# Side-chain requirements for a minibinder against a Dysgonomonas N-acetyltransferase

A site that mixes nonpolar side chains with charged loops and exposed backbone poses a problem of balance: a binder must cover the oily surface without leaving buried polar groups unpaired. The site considered here belongs to an N-acetyltransferase from an unclassified Dysgonomonas, and the binder is a three-helix protein of 70 residues. All structures are computed, and every statement about binding is a prediction drawn from a modelled interface, not a measurement.

Target sequence: MIIRQEKEQDYAEIYNLIKTAFETAKVKDGDEQDFAVKLRAGETYIPELALVGEKGGKLVGHIMFTKLNINTPDGIIETLLLAPIAVLLEYRNQRVGSLLIKKGFELAKKMGYTAVFLCGDPAYYNRFGFRATTEFGILNDCGIPDQYVLTCELTDNALQGIKGTVTLQ

Starting binder sequence: QSPEQLKLALKIAPGSREGQDGPQRPDPILQAKYDEFLRIYKNADSLSEAERARLRQLAEEIIRRNFGEQ

The two are predicted to dock like this:
Amino acid sequence: MIIRQEKEQDYAEIYNLIKTAFETAKVKDGDEQDFAVKLRAGETYIPELALVGEKGGKLVGHIMFTKLNINTPDGIIETLLLAPIAVLLEYRNQRVGSLLIKKGFELAKKMGYTAVFLCGDPAYYNRFGFRATTEFGILNDCGIPDQYVLTCELTDNALQGIKGTVTLQ
Amino acid sequence: QSPEQLKLALKIAPGSREGQDGPQRPDPILQAKYDEFLRIYKNADSLSEAERARLRQLAEEIIRRNFGEQ
């Protein structure tokens, strides 16, 4: 599998990939692809951290990392939000999502980012080093129960001693 | 949290589908909660405090149920 930065010529295929991937969700709402378009147009977009997985000329997975701020008494710390991530059903359980996450971590670390946040199931995301933000002393003001707001340090002890609050913007 | 922040939470909470066991089945209870959230959210600029409280409650219930809590 080739992992690369998304290009403008990919946008239509990415839109359909996300739409198709989320058709297997428990709730039939169907606008995750529109959320991705909104992020790409917004101020938090980081082109270098919007990645596709390609197999045989077909896009089979997509991931975005966008800017997310932690508010602290000493100011704002810019970190990353991992959302969305989409893998086509026929390519699941083939480590496509894991490879996208790991490549995103590598690139984010090279860019100087020290932590990544997401909302997700700890039973799955713990394997990548994600733990609840409250385990790092970071308060959760996202409107999501504490156990599902997770963060992973990209560099050792990056969040140690930070007394901040994460919120969605 | 504002209604907009709650709506955003619902967008990021469904997250990745990688590693999910088996096919996902429709969840009519989860669907009904989400439909109620969207119905109230349509009037986000004119919500009463009771309606704002209901949106917060629905968002939490939706997210907990999405991750398998009953």

Each trial applies one or more replacements to the current lead, the best design up to that point, and is judged against it.

## The two ends of the binder

Trial 1. With E69→V, the predicted affinity of the binder for the target falls. Binder E69, in the C-terminal tail, hydrogen-bonds to target Q147 and Y148 and rests against the tyrosine. Valine only grazes Y148, and its side chain cannot form hydrogen bonds, which probably explains the loss despite some new contacts in the binder's first loop. E69 is retained.

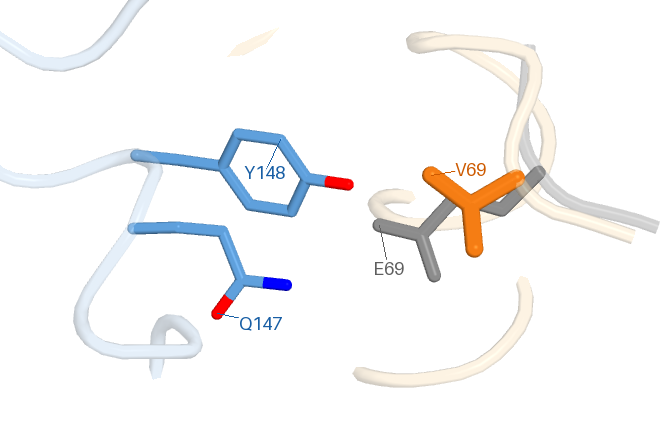
E69→V beside target Q147 and Y148, with the old side chain in gray, the new one in orange and target residues in blue. The close-ups each come from a single predicted structure, whose polar contacts are dashed; a bond that most other predictions lack is treated as absent in the text.

Trial 2. Introducing Q5→R is predicted to lower binding sharply. In helix 1 of the binder, Q5 hydrogen-bonds to target T167 and the backbone of L168. The variant cannot be placed reliably on the target, so there are no new contacts to explain the result. The starting design remains the current lead.

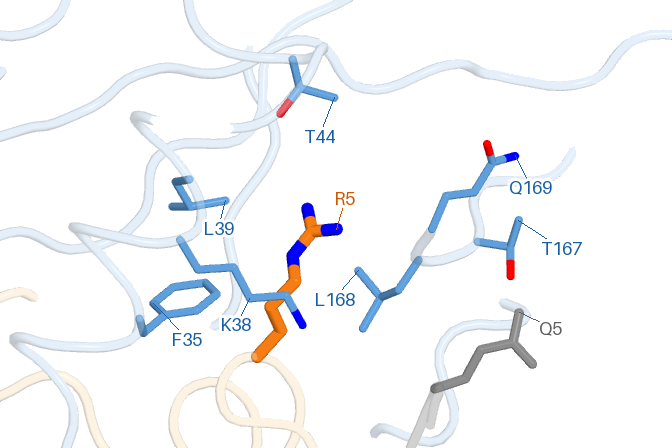
Q5→R laid onto the earlier design's pose, near target F35, T167, L168 and Q169.

## The first helix and its adjoining loop

Trial 3. Following P14→F/G19→I/R25→Q, the modelled complex is more stable. In helix 1, P14 hardly reaches target E32, whereas F14 lies against target V27. In the loop, G19 only skims target N93 and Y124, whereas I19 nestles among target I85, A86, V87, Y124 and Y125. Binder residue 25 stays marginal to target K26. Added nonpolar burial at positions 14 and 19 is a plausible cause, although no replacement is tested alone. All three are carried forward.

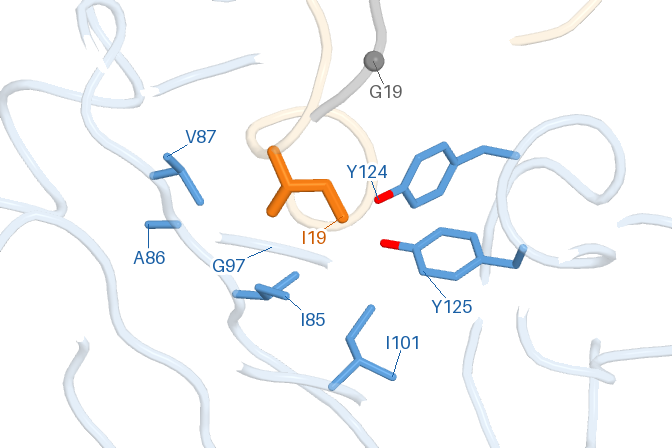
G19→I among target I85, A86, V87, Y124 and Y125, with the old binder laid onto the new pose.

Trial 4. According to the structural model, Q5→R on this new lead leaves binding essentially unaffected. Here binder Q5 is only loosely engaged, and arginine adds a salt bridge to target D141 and contact with T167. The cost of desolvating the charges may offset that gain. The contrast with trial 2 suggests that the effect of a replacement depends on the rest of the binder. Q5 stays.

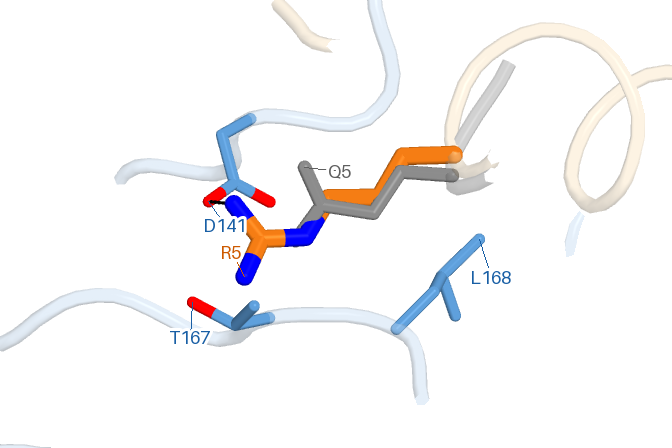
Q5→R with target D141, T167 and L168.

Trial 5. With L6→T, predicted affinity stays about where it was. Both side chains sit against target G143 from helix 1, and threonine adds a hydrogen bond to the backbone of target C142. That bond may merely replace one to water, and the replacement is not adopted.

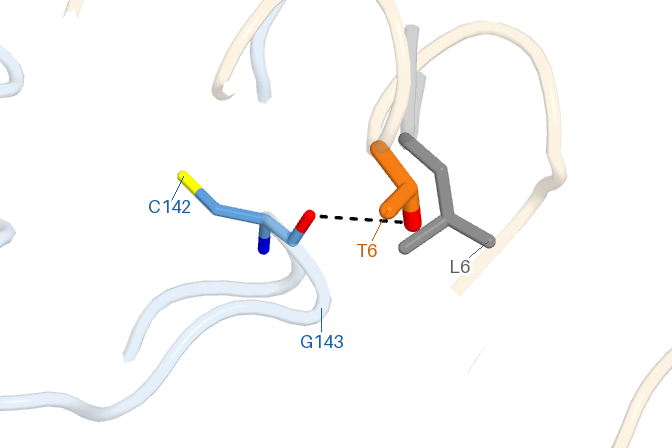
L6→T next to target C142 and G143.

## The helical faces

Trial 6. Introducing F67→R is expected to lower binding greatly. Binder F67, in helix 3, covers target G120, D121 and Y148, and no dependable bound arrangement emerges for the arginine variant. Although D121 is acidic, this patch seems to suit a nonpolar cover better than a positive charge. The current lead keeps F67.

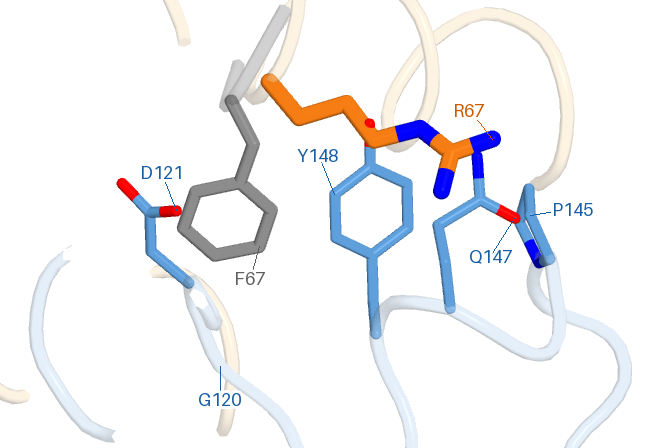
F67→R laid onto the earlier design's pose, near target G120, D121, P145, Q147 and Y148.

Trial 7. Following I12→M/Q24→D/L30→W, the complex is predicted to be much less stable. In the current lead, I12 of helix 1 fits among target L81, A83, C119 and L168. Loop residue Q24 runs along target T24, A25 and K26, and L30 of helix 2 meets target K26 and V27. The variant's placement is uncertain. Reshaping a buried side chain, adding a charge or inserting a bulky ring could each be responsible, and none is kept.

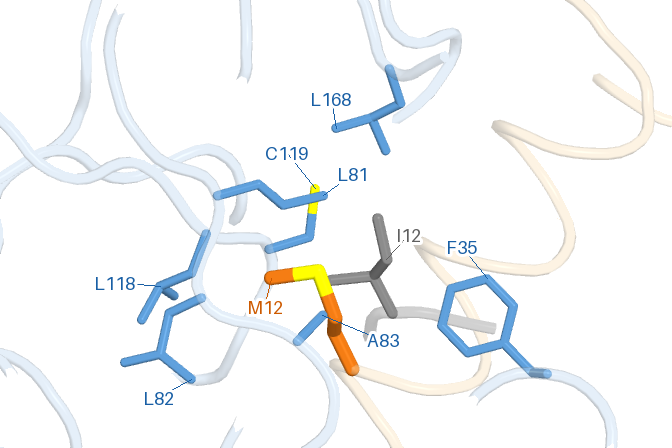
I12→M with target F35, L81, A83, C119 and L168.

Trial 8. According to the structural model, N66→F increases binding. Asparagine at this helix 3 position makes only glancing contact with target K26. Phenylalanine lies against both K26 and V27, and its backbone hydrogen-bonds to K26. The ring probably benefits from covering the valine and the hydrocarbon stem of the lysine. Binder S16 loses a hydrogen bond to the backbone of target C119, but F66 joins the current lead.

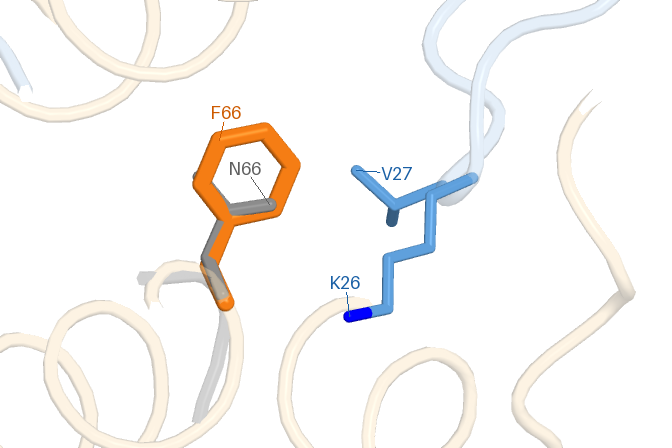
N66→F beside target K26 and V27.

Trial 9. With F67→S, the computed affinity falls. Serine still touches target Y148 but gives up the ring's contacts with G120 and D121. New hydrogen bonds from binder G15 and S16 to the target backbone apparently do not compensate. A small polar side chain seems unable to cover this patch, so F67 remains.

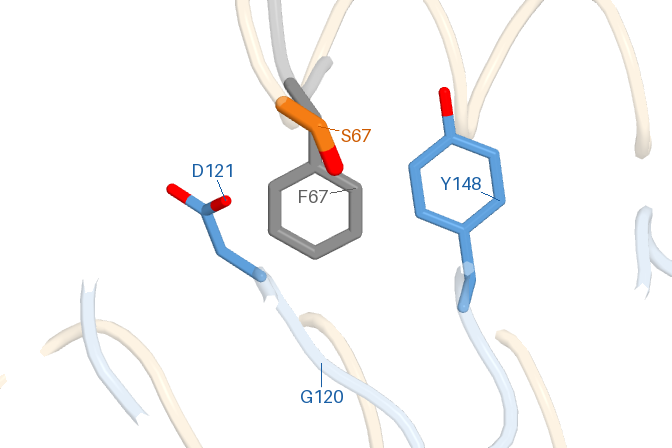
F67→S with target G120, D121 and Y148.

## The junction of helix and loop

Trial 10. Introducing E18→M is predicted to raise binding. In the current lead, loop residue E18 contacts target F22 and A25 and forms a salt bridge with R92. Methionine forfeits the salt bridge but keeps those contacts and a hydrogen bond from its own backbone to R92. It also reaches target A86 and pairs backbone to backbone with V87. These largely nonpolar surroundings probably accommodate a thioether more readily than a carboxylate. M18 is carried forward.

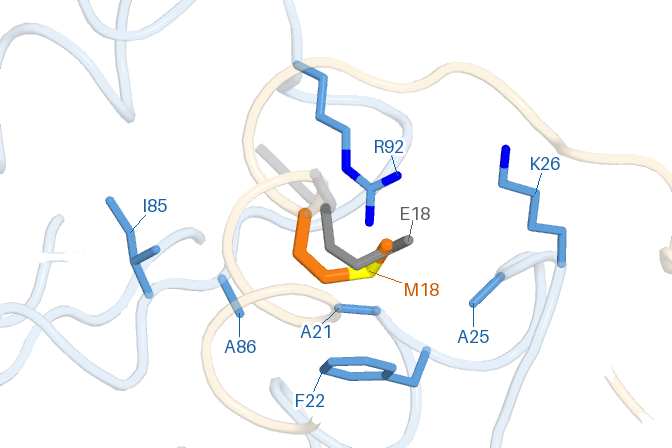
E18→M among target F22, A25, I85, A86 and R92.

Trial 11. Following G15→S, the modelled complex is about equally stable. Binder G15, late in helix 1, scarcely meets target F22 and I85. Serine contacts target P84 and hydrogen-bonds to the backbone of I85. There appears to be room for a small side chain, but the added bond brings no clear predicted benefit, and glycine stays.

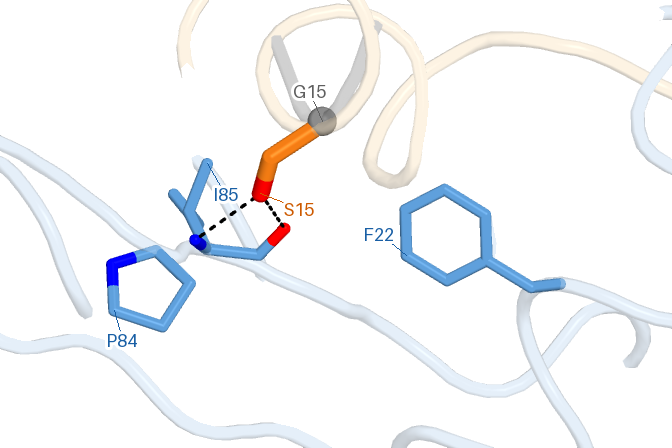
G15→S near target F22, P84 and I85.

## The flanks and centre of the interface

Trial 12. According to the structural model, G22→V/L30→Y/F67→K decreases binding severely. In the current lead, loop residue G22 lies at the fringe of target L89 and R92, L30 meets target K26 and V27, and F67 covers the patch around target Y148. The variant has no trustworthy bound geometry. Lysine at 67 recalls the arginine of trial 6, but lost loop flexibility or crowding at position 30 could also contribute. The set is discarded.

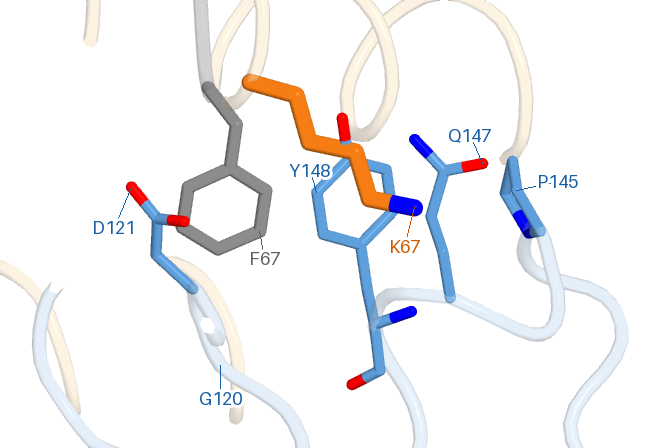
F67→K laid onto the earlier design's pose, near target G120, D121, P145, Q147 and Y148.

Trial 13. With Q5→R/L6→T/F67→M, predicted affinity is roughly unchanged. Binder R5 keeps the glutamine's hydrogen bond to the backbone of target L168 and adds a salt bridge with D141. T6 again bonds to the backbone of target C142, while M67 covers the same target residues as phenylalanine. Binder Q1 and L38 lose contacts. This trial alone cannot distinguish neutral replacements from ones that cancel, and the current lead stands.

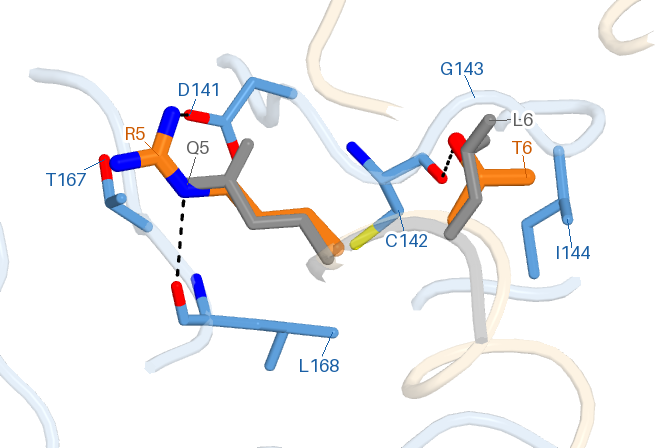
Q5→R and L6→T with target D141, C142, G143, I144, T167 and L168.

Trial 14. Introducing L6→T alone is expected to leave binding largely intact. As in trial 5, threonine preserves contact with target G143 and gains the bond to the C142 backbone. Meanwhile, binder Q5 loses its hydrogen bond to target L168, and binder K11 and L38 lose some packing. The exchange appears even, and L6 is retained.

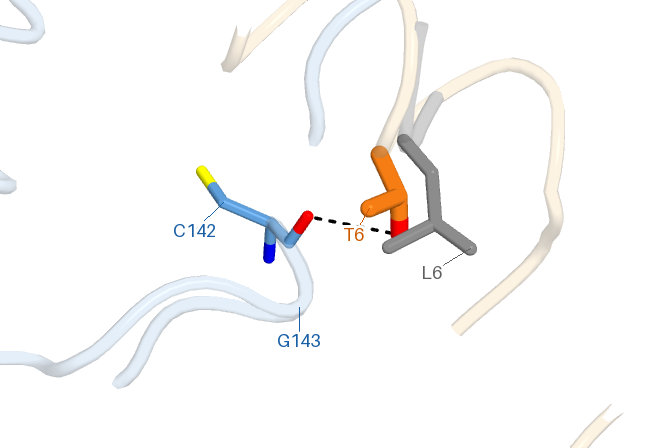
L6→T beside target C142 and G143.

Trial 15. Following F67→M alone, the complex is computed to be about as stable as before. Methionine maintains contact with target G120, D121 and Y148. Taken with the serine and arginine results, this suggests that position 67 needs nonpolar bulk but not necessarily an aromatic ring. The current lead keeps phenylalanine.

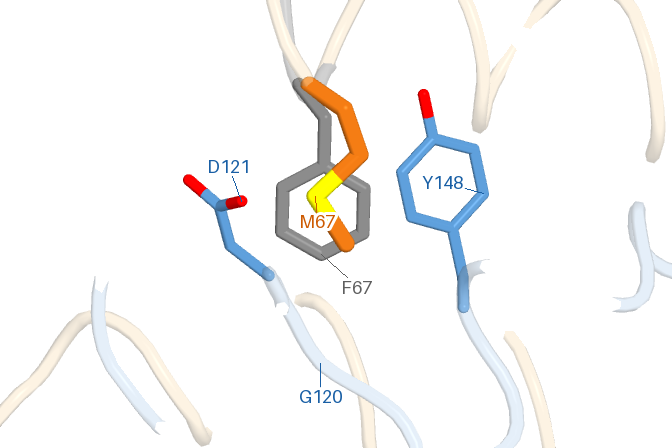
F67→M with target G120, D121 and Y148.

Trial 16. According to the structural model, I12→P/F14→Y/L38→V greatly decreases binding. The binder shifts on the target. P12 retains only a faint contact with target C119 from the cluster that held isoleucine, Y14 just brushes target V27, and V38 in helix 2 loses leucine's contact with target D29. Proline is a likely culprit because it can both distort helix 1 and underfill the cluster, but the three effects are not separated. None is adopted.

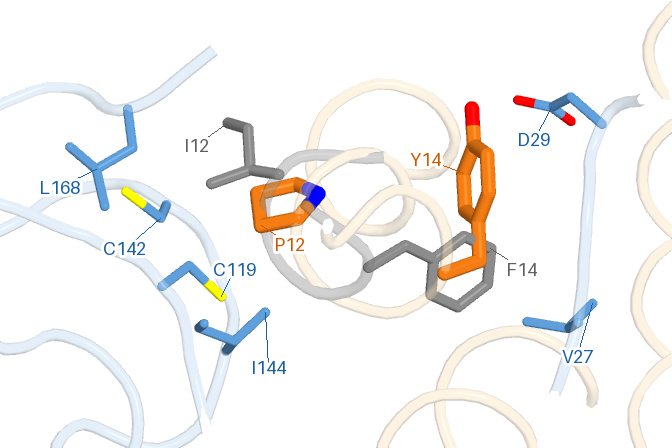
I12→P and F14→Y near target V27, D29, C119, I144 and L168, with the old binder laid onto the new pose.

## The interface as a whole

The best design overall is the one from trial 10. It carries P14→F/E18→M/G19→I/R25→Q/N66→F and is predicted to bind far better than the starting design, with a confidently modelled interface.

Final binder sequence: QSPEQLKLALKIAFGSRMIQDGPQQPDPILQAKYDEFLRIYKNADSLSEAERARLRQLAEEIIRRFFGEQ

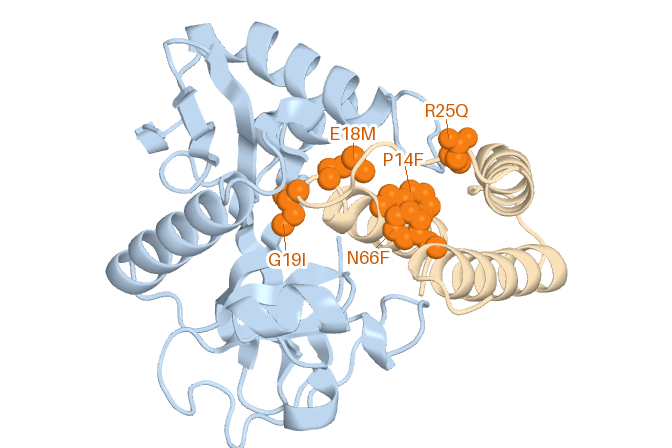
The whole final complex, with the target in pale blue, the binder in pale orange and side chains that differ from the start as orange spheres.

The predictions favor a binder that covers this target's nonpolar patches with sizeable hydrophobic side chains. The clearest cases are methionine at 18, against target F22, A25 and A86; phenylalanine at 66, against target K26 and V27; and phenylalanine or methionine at 67, over target G120, D121 and Y148. Binder F14 on target V27, I19 near target Y124 and Y125, and I12 in the cluster around target C119 fit the same pattern, although their evidence comes only from combined replacements. At the tail, the predictions prefer glutamate to valine at 69, where it hydrogen-bonds to target Q147 and Y148.

Extra polar contacts at binder positions 5, 6 and 15 bring no clear predicted gain, and arginine at 5 is strongly disfavored in the starting design. The predictions also argue against a small polar or positively charged residue at 67. With less certainty, since these were never tried alone, they discourage proline or methionine at 12 and large aromatic side chains at 30.